The starting design is an antibody Fv modelled against a mostly helical patch of a nuclear transport factor 2 family protein from Pseudonocardiaceae.

Target sequence: MTGPDAVSVLAGFYDSYRSRNWSELAERTGPDAVWRQAASLPWAGEWKGADGFAAMMARIAECATLTVTGNRSTALGADGVLVEVDATFTARTSGRSLDTRVLELYRVRDGLVDGADAFYLDTHALAGLLAESAGPR

Starting design: VH: QVQLQQPGTELVKPGASVKLSCKASGYIFTKIPIHWVKQRPGQGLEWIGHIDPESGETNYNEKFKRMATLTVDKSSSTAYMQLSSLTSEDSAVYYCARGFSKESKGLAYWGQGTSVTVSS VL: EIQMTQTTSSLSASLGDRVTISCRASQDIDLALNWYQQKPDGTVKLLIYYAPLEDSGVPSRFSGSGSGTDYSLTISNLEQEDIATYFCQQGDSYPWTFGGGTKLEIK

Predicted starting complex, target first:
Amino acid sequence: MTGPDAVSVLAGFYDSYRSRNWSELAERTGPDAVWRQAASLPWAGEWKGADGFAAMMARIAECATLTVTGNRSTALGADGVLVEVDATFTARTSGRSLDTRVLELYRVRDGLVDGADAFYLDTHALAGLLAESAGPR
Amino acid sequence: QVQLQQPGTELVKPGASVKLSCKASGYIFTKIPIHWVKQRPGQGLEWIGHIDPESGETNYNEKFKRMATLTVDKSSSTAYMQLSSLTSEDSAVYYCARGFSKESKGLAYWGQGTSVTVSS
Amino acid sequence: EIQMTQTTSSLSASLGDRVTISCRASQDIDLALNWYQQKPDGTVKLLIYYAPLEDSGVPSRFSGSGSGTDYSLTISNLEQEDIATYFCQQGDSYPWTFGGGTKLEIK
Repeated sequence: MTGPDAVSVLAGFYDSYRSRNWSELAERTGPDAVWRQAASLPWAGEWKGADGFAAMMARIAECATLTVTGNRSTALGADGVLVEVDATFTARTSGRSLDTRVLELYRVRDGLVDGADAFYLDTHALAGLLAESAGPR
Repeated sequence: QVQLQQPGTELVKPGASVKLSCKASGYIFTKIPIHWVKQRPGQGLEWIGHIDPESGETNYNEKFKRMATLTVDKSSSTAYMQLSSLTSEDSAVYYCARGFSKESKGLAYWGQGTSVTVSS
Repeated sequence: EIQMTQTTSSLSASLGDRVTISCRASQDIDLALNWYQQKPDGTVKLLIYYAPLEDSGVPSRFSGSGSGTDYSLTISNLEQEDIATYFCQQGDSYPWTFGGGTKLEIK
């Protein structure tokens, strides 16, 4: 018998984040977990551990409001989850929005979330949105 | 339920030492560092340092390094802070606290604090 | 060592008001700014973790904002239970340091 399936492990992680239960989120996160983000975005780079995940989300929130309009999770064998996210990013500087899609390849190891790599449908459009000024002058 | 239990009061003579306790429950004690924080009456909070209960490794605020010693007893899930050579400036409430995780940058759970009074 | 400054040491407001408490760091702390509530009985509670994150498991009337060196805590629709002293704290580098606190009173 294998351990808990990867999709349910990730669901527990996301439930912890949604409720801002940071202690539970940390308990569901692997000690060497890493989130990797696209290099052209303000939240680029590697974000390590549960604290790194929180810091990454804080950096995104500094730039934009993220509204998830849909998501689907698909198991990739025993140790992976593909998350397909339909999202609207609203830039805080301009108030303008971009509807887009993000793929997240999550890793699950020993019943814990081990991080994810994020792939954006159009990083150029998103980076452009985030660079826009609120208006003239 | 994460809890950090501290005794309420300690009365100490100038020049003496005191050993403050912080008994942890509701989680695996060795996974998450214990921090200590000082608050003088009517004043702000000062970070003293932390200890990793697994390894015993410590990190001190330089201001407190010569008078505070952090230890743990893994078998009783208890952290200790010994304060030595006390003066009236050391009369304060002393909190123990822990973060969400080993790598946390904040303190999610706090003890009730121990009020230490250094009598003249 | 990073100095944290809360220029307002006490604040008086009415029930239902919105108040904003400011905190300034002596250098960029890269969003590693937390807010704590200390009740009159000495009980301390973490309210906001990483200052720009909207609303946590804490009542929605508390929100944090800011970046770089300048941060704030906003409390909307003040309630009697919000009587407390509010502290900011940077977690960017050791030693961790706290602001001097802002004591909130309801008149």

All structures and binding effects here are computed rather than measured, and they may be mistaken. Binder residues carry H: or L: for the heavy or light chain, target residues have no prefix, and numbering runs sequentially along each chain.

The light chain's CDR-L2 loop lays L:Tyr50 and L:Leu53 against the target helix bearing Ala54 and Ala58. Around them, L:Asp30 and L:Glu54 pair with target arginines, and L:Ser67 hydrogen-bonds to Glu62. The heavy chain's CDR-H3 loop reaches Trp22, Ser23 and Asp51.

## Mutant 1

Problem: L:Glu54 forms a salt bridge with Arg92. Does L:E54W make the modelled binder stickier to the target?

Solution: No, it is predicted to be far less sticky. No reliable pose emerges. The lost charge pair or the bulk of tryptophan could be responsible.

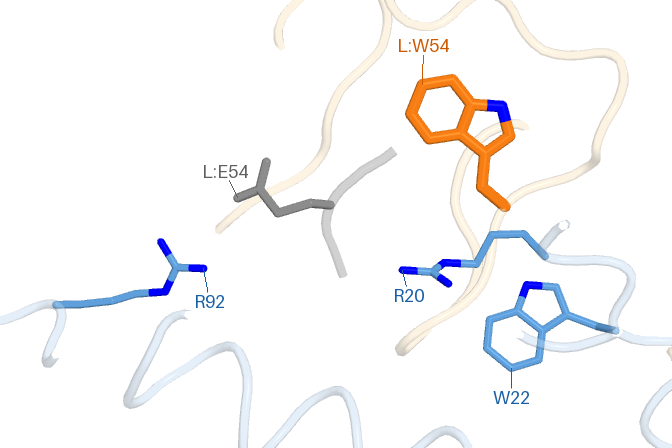
L:E54W laid onto the earlier pose, with the old side chain gray, the new one orange, and target residues Arg20, Trp22 and Arg92 blue. These views use one predicted model apiece and draw its polar contacts as dashes; the discussion ignores those that don't recur across predictions.

## Mutant 2

Problem: H:Arg98 grazes Ser23, and H:Phe100 rests on Trp22 and Ser23. L:Tyr50 hydrogen-bonds to Asp51 and covers Ala54, Ala55 and Ala58, while L:Leu53 meets Trp22, Met57 and Ala58. Might H:R98L, H:F100Q, L:Y50M and L:L53I be expected to give poorer binding?

Solution: Yes, much poorer binding is expected, and the binder's placement is uncertain. Removing two aromatic rings probably costs packing, though no single mutation can be blamed.

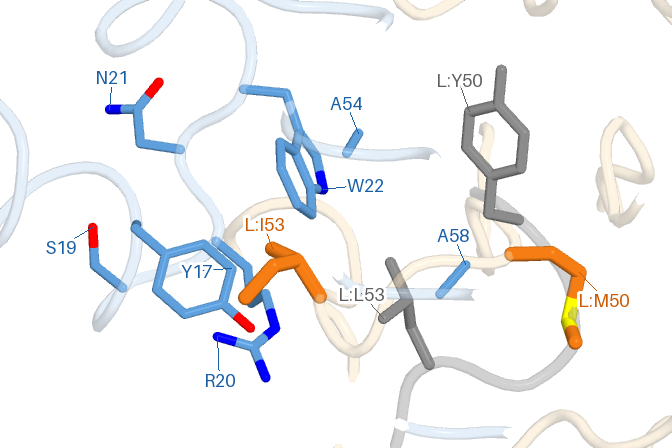
L:L53I and L:Y50M laid onto the earlier pose, near Trp22, Ala54 and Ala58.

## Mutant 3

Problem: H:Ser101 and H:Ser104 brush Ala26 and Asp51 respectively, L:Tyr50 bonds to Asp51, and L:Pro52 sits on Ala58. Are H:S101K, H:S104N, L:Y50F and L:P52E predicted to strengthen or weaken binding?

Solution: They are predicted to weaken it greatly, leaving no trustworthy pose. Phenylalanine lacks tyrosine's hydrogen-bonding hydroxyl, and glutamate brings charge to a nonpolar contact. Either might hurt.

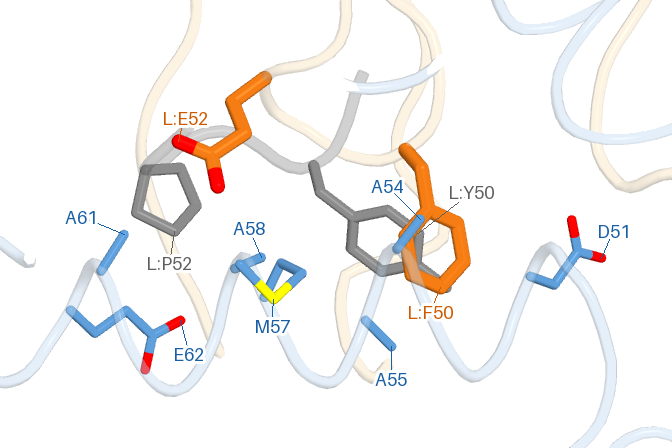
L:Y50F and L:P52E beside the target stretch from Asp51 to Glu62.

## Mutant 4

Problem: L:Y50N alone replaces the tyrosine that bonds to Asp51 and covers the helix alanines. Is it a predicted improvement on the best design so far, still the starting one?

Solution: No, it is a large step backward, with no dependable pose. Asparagine can donate a hydrogen bond, but it probably lacks the reach and broad face of tyrosine.

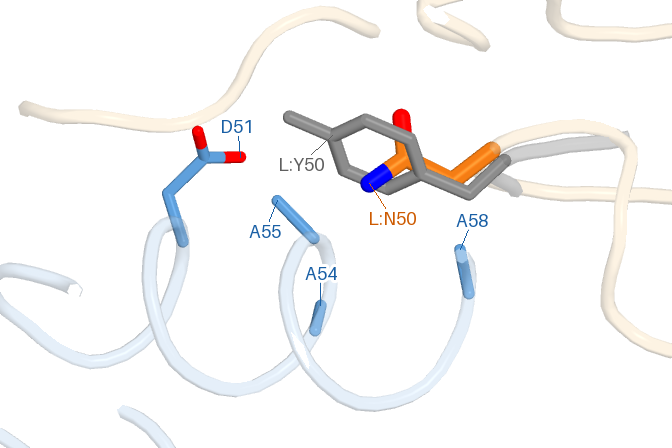
L:Y50N laid onto the earlier pose, with Asp51, Ala54, Ala55 and Ala58.

## Mutant 5

Problem: L:E54L replaces the glutamate paired with Arg92. Weaker or stronger: how does predicted binding change?

Solution: It is predicted to be much stronger, making this the best design so far. The backbone of L:Leu54 hydrogen-bonds to Trp22, while the salt bridge goes and L:Tyr49 loses its packing against Trp22. The charge pair is evidently dispensable. An uncharged residue smaller than tryptophan may let the loop settle more comfortably.

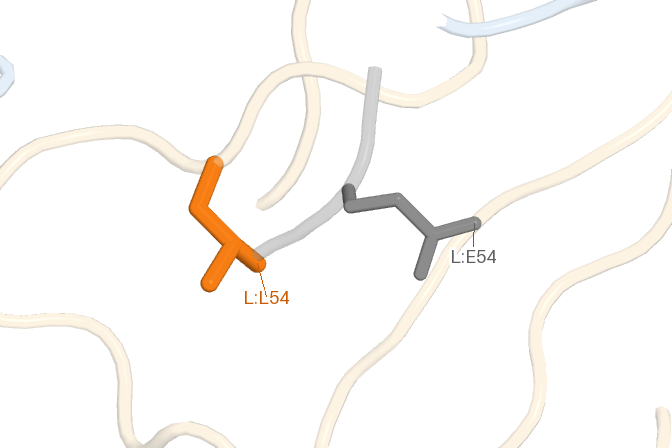
L:E54L, with the old binder laid onto the new pose and no target residue near enough to draw.

## Mutant 6

Problem: With L:Leu54 kept, H:Phe100 lies against Trp22 and Ser23, and L:Pro52 against Ala58 and Ala61. L:Asp55 skims Arg20 and Trp22, and L:Ser56 touches Arg20 and bonds to it backbone to backbone. Do H:F100H, L:P52A, L:D55N and L:S56R make the modelled binder stickier?

Solution: Yes, it is predicted to be stickier, and all four mutations carry forward. H:His100 keeps the packing and adds hydrogen bonds to the side chain and backbone of Ser23. L:Arg56 retains the backbone bond and leans on Asn21, while L:Ala52 and L:Asn55 make only glancing contact. Histidine's polar ring plausibly helps, but its share is not isolated.

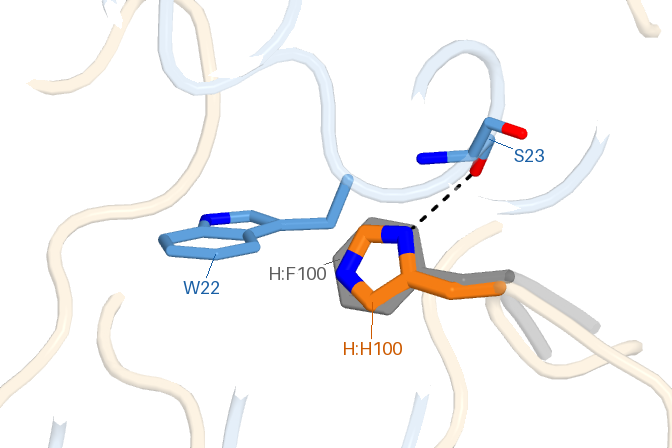
H:F100H beside Trp22 and Ser23.

## Mutant 7

Problem: H:Glu103 grazes Asp51, H:Tyr109 hydrogen-bonds to Ser23, L:Asp30 pairs with Arg59, and L:Tyr49 bonds to Asp51 and touches Ala54. Should we expect poorer binding from H:E103N, H:Y109S, L:D30Y and L:Y49R?

Solution: Yes, far poorer binding is expected. The pose is unresolved, but disturbing several polar contacts at once is a likely cause.

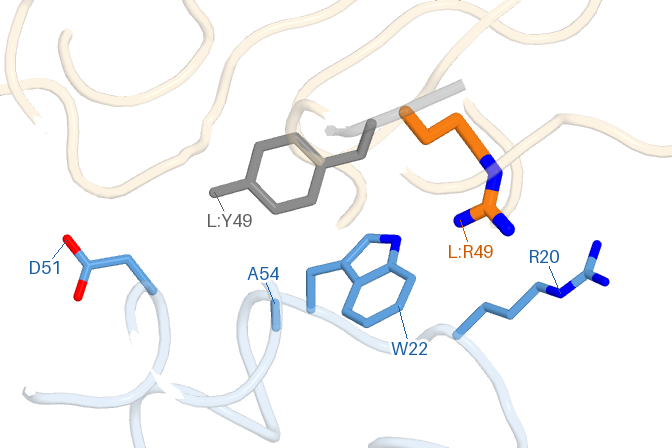
L:Y49R among Arg20, Trp22, Asp51 and Ala54.

## Mutant 8

Problem: H:Ser104 just reaches Asp51, while L:Leu53 nestles among Trp22, Ala54, Met57 and Ala58. Are H:S104K and L:L53V predicted to strengthen or weaken binding?

Solution: They are predicted to weaken it sharply, and no convincing pose remains. Valine may be too short to fill this hydrophobic patch, although the added lysine could also interfere.

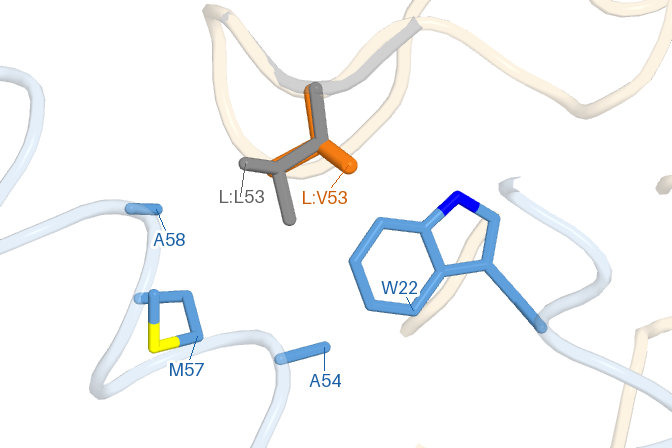
L:L53V laid onto the earlier pose, with Trp22, Ala54, Met57 and Ala58.

## Mutant 9

Problem: The framework residue L:Tyr49 bonds to Asp51 and touches Ala54, while L:Ala52 hardly reaches Ala61. Are L:Y49F and L:A52W predicted to improve on the best design so far?

Solution: Yes, this is an improvement, and both are kept. L:Trp52 spreads across Ala58, Ala61, Glu62 and Arg92. L:Phe49 gives up the hydrogen bond but contacts Trp22 as well as Ala54. Elsewhere, H:Glu103 settles against Asp51 and L:Arg56 against Arg20. Burying more surface probably explains the gain, though the two mutations cannot be credited separately.

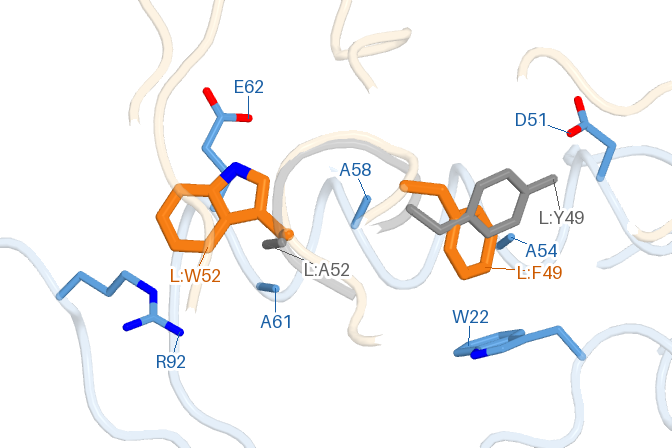
L:Y49F and L:A52W with target residues including Trp22, Ala54, Ala61 and Arg92.

## Mutant 10

Problem: H:Glu103 now touches Asp51, and L:Tyr50 still bonds to Asp51 and covers the alanines. Weaker or stronger: predicted binding with H:E103Y and L:Y50F?

Solution: The prediction is much weaker, and the binder shifts. L:Phe50 touches Asp51 and Ala55 without the hydrogen bond, H:Tyr103 meets Pro31, and L:Trp52 picks up Trp47, while H:Tyr109 loses Ser23. The L:Tyr50 hydroxyl may help hold the binder in register, though the new heavy-chain ring could also drive the shift.

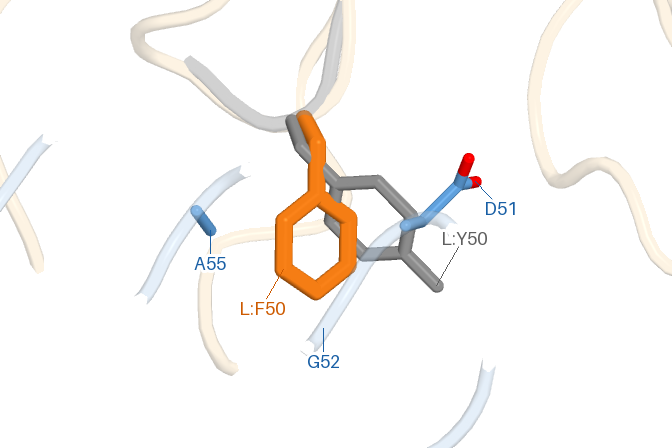
L:Y50F near Asp51, Gly52 and Ala55, with the old binder laid onto the new pose.

## Mutant 11

Problem: L:Leu31 rests against Ala58 and Arg59. Does L:L31I make the modelled binder stickier?

Solution: No, it is predicted to be about equally sticky, so leucine stays. Isoleucine touches the same residues, suggesting that this spot accepts either branching pattern.

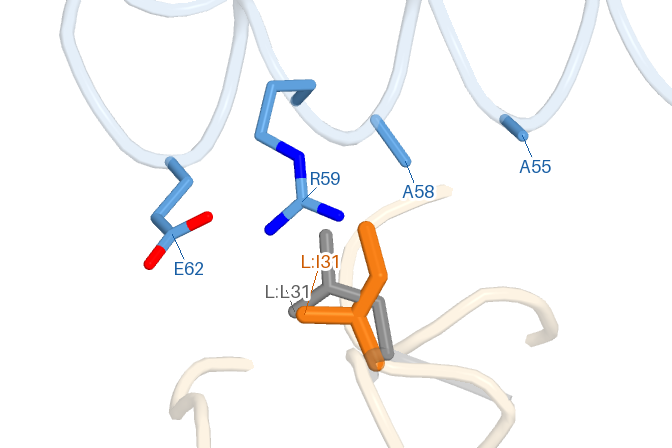
L:L31I beside Ala55, Ala58, Arg59 and Glu62.

## Mutant 12

Problem: L:Arg56 lies against Arg20 and Asn21 and shares a backbone hydrogen bond with Arg20. Might the L:R56S mutant be expected to bind more poorly?

Solution: No, predicted binding is similar, and arginine stays. Serine loses the packing but keeps the backbone bond, so the long side chain seems to add little.

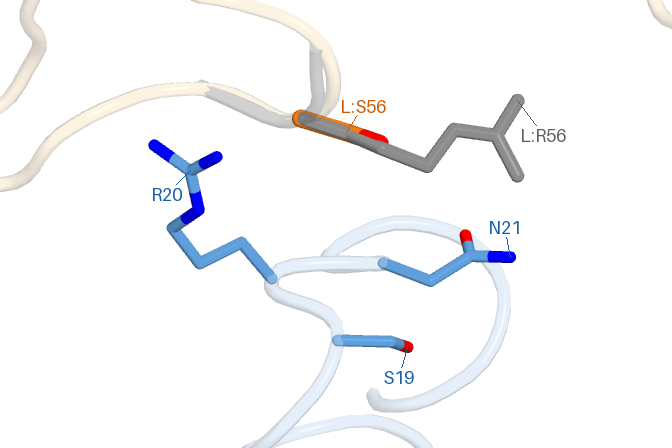
L:R56S next to Ser19, Arg20 and Asn21.

## Mutant 13

Problem: H:His100 bonds to Ser23, L:Asp30 pairs with Arg59, L:Leu31 touches Ala58 and Arg59, and L:Tyr50 bonds to Asp51. Are H:H100Y, L:D30R, L:L31Q and L:Y50E predicted to strengthen or weaken binding?

Solution: They are predicted to weaken it severely, and the binder cannot be placed reliably. Repulsion is plausible, since the earlier pose would put arginine near Arg59 and glutamate near Asp51.

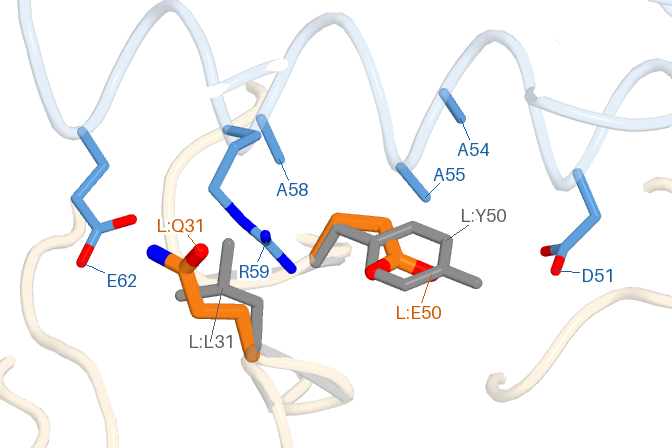
L:Y50E and L:L31Q laid onto the earlier pose, near Asp51, Ala58 and Arg59.

## Mutant 14

Problem: L:Asp30 and L:Leu31 both meet Arg59, L:Tyr50 spans Asp51 and the alanines, and L:Leu54 touches Arg20 while its backbone bonds to Trp22. Do L:D30G, L:L31E, L:Y50L and L:L54N give a predicted improvement?

Solution: No, they are a long step backward, without a credible pose. Losing both the L:Asp30 salt bridge and the tyrosine ring may explain it, but the individual effects are unknown.

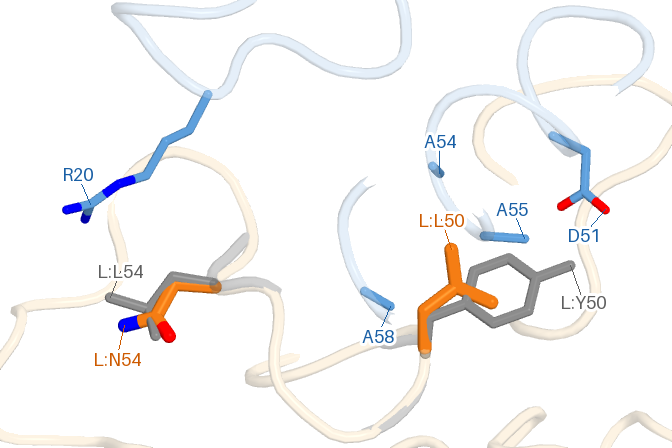
L:Y50L and L:L54N laid onto the earlier pose, near Arg20, Asp51 and Ala54.

## Mutant 15

Problem: H:His100, L:Phe49 and L:Leu53 all contact Trp22, while L:Leu31 sits on Ala58 and Arg59. Weaker or stronger: predicted binding with H:H100Q, L:L31W, L:F49I and L:L53M?

Solution: Predicted binding is far weaker. The new contacts are uncertain, but reshaping so much of the surface around Trp22 may spoil the fit.

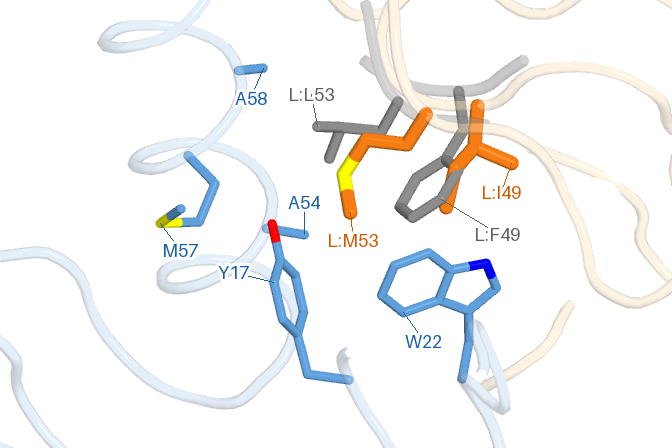
L:L53M and L:F49I with Tyr17, Trp22, Ala54, Met57 and Ala58.

## Mutant 16

Problem: L:Leu54 leans on Arg20 and bonds through its backbone to Trp22. Does L:L54T make the modelled binder stickier?

Solution: No, predicted stickiness is about equal, and leucine is retained. Threonine preserves both contacts. Since glutamate and tryptophan each fare much worse than leucine, modest size and lack of charge may be what matter here.

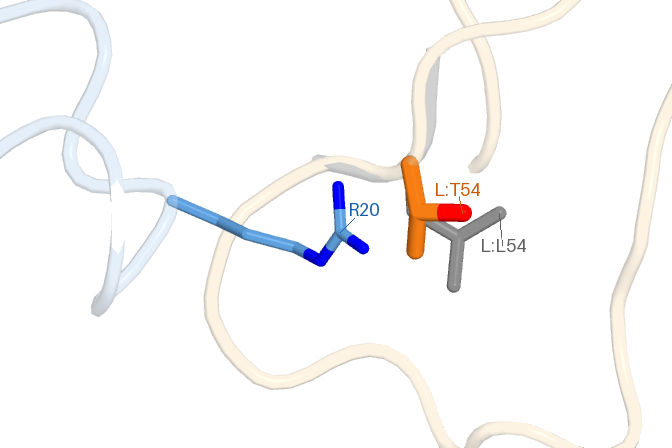
L:L54T beside Arg20.

## Mutant 17

Problem: H:Ser101 only brushes Ala26 and Asp51. Might the H:S101W mutant be expected to bind more poorly?

Solution: No, similar binding is expected, and serine stays. Tryptophan contacts Trp22, Ala26, Ala50, Asp51 and Ala54, and hydrogen-bonds to Asp51. These added contacts do not explain the unchanged outcome.

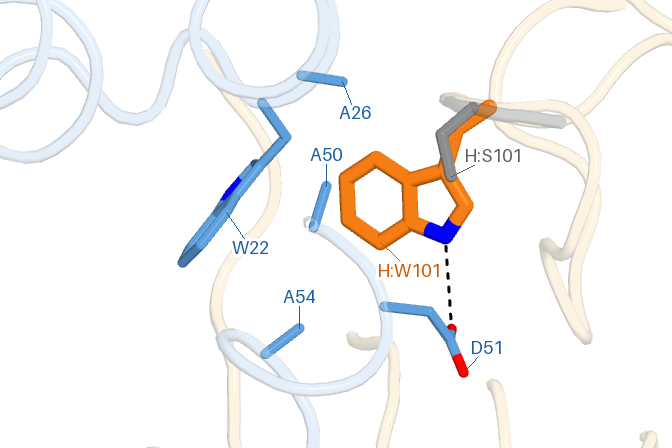
H:S101W among Trp22, Ala26, Ala50, Asp51 and Ala54.

## What this target wants

The best design overall is mutant 9, with a confidently modelled interface and far better predicted binding than the start. Its net mutations are H:F100H, L:Y49F, L:P52W, L:E54L, L:D55N and L:S56R.

Final design: VH: QVQLQQPGTELVKPGASVKLSCKASGYIFTKIPIHWVKQRPGQGLEWIGHIDPESGETNYNEKFKRMATLTVDKSSSTAYMQLSSLTSEDSAVYYCARGHSKESKGLAYWGQGTSVTVSS VL: EIQMTQTTSSLSASLGDRVTISCRASQDIDLALNWYQQKPDGTVKLLIFYAWLLNRGVPSRFSGSGSGTDYSLTISNLEQEDIATYFCQQGDSYPWTFGGGTKLEIK

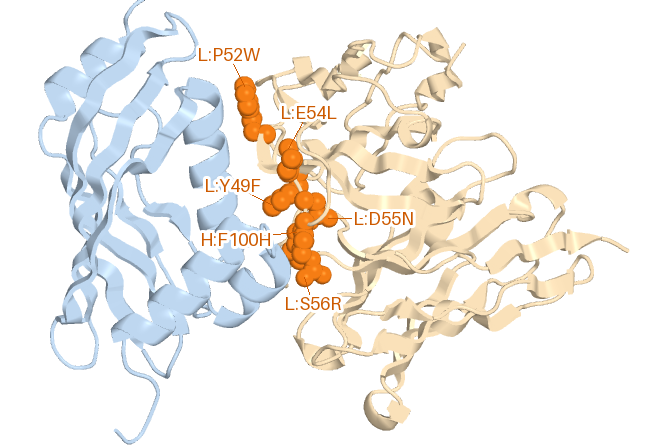
The final complex, with the target pale blue, the binder pale orange and side chains that differ from the start as orange spheres.

The predictions favor hydrophobic cover over Trp22 and the alanine-rich helix face. L:Tyr50 appears central, laying its ring on the alanines and offering its hydroxyl to Asp51. Every mutant replacing it fares far worse, though only asparagine is tested alone. Combined mutations also point to leucine at L:53, an aromatic ring at L:49 and a broad tryptophan at L:52.

The clearest single gain comes at L:54, where the predictions favor a modest, uncharged residue such as leucine or threonine, with its backbone bonded to Trp22. Around the edge, the favored design has matched polar partners: H:His100 and H:Tyr109 with Ser23, H:Lys105 with Asp51, L:Asp30 with Arg59, and L:Ser67 with Glu62. Positions L:31, L:56 and H:101 tolerate the single mutations tried, without a clear gain.

The predictions argue against tryptophan or glutamate at L:54 and against giving up L:Tyr50. More tentatively, they discourage shortening L:Leu53 or facing Asp51 and Arg59 with like charges.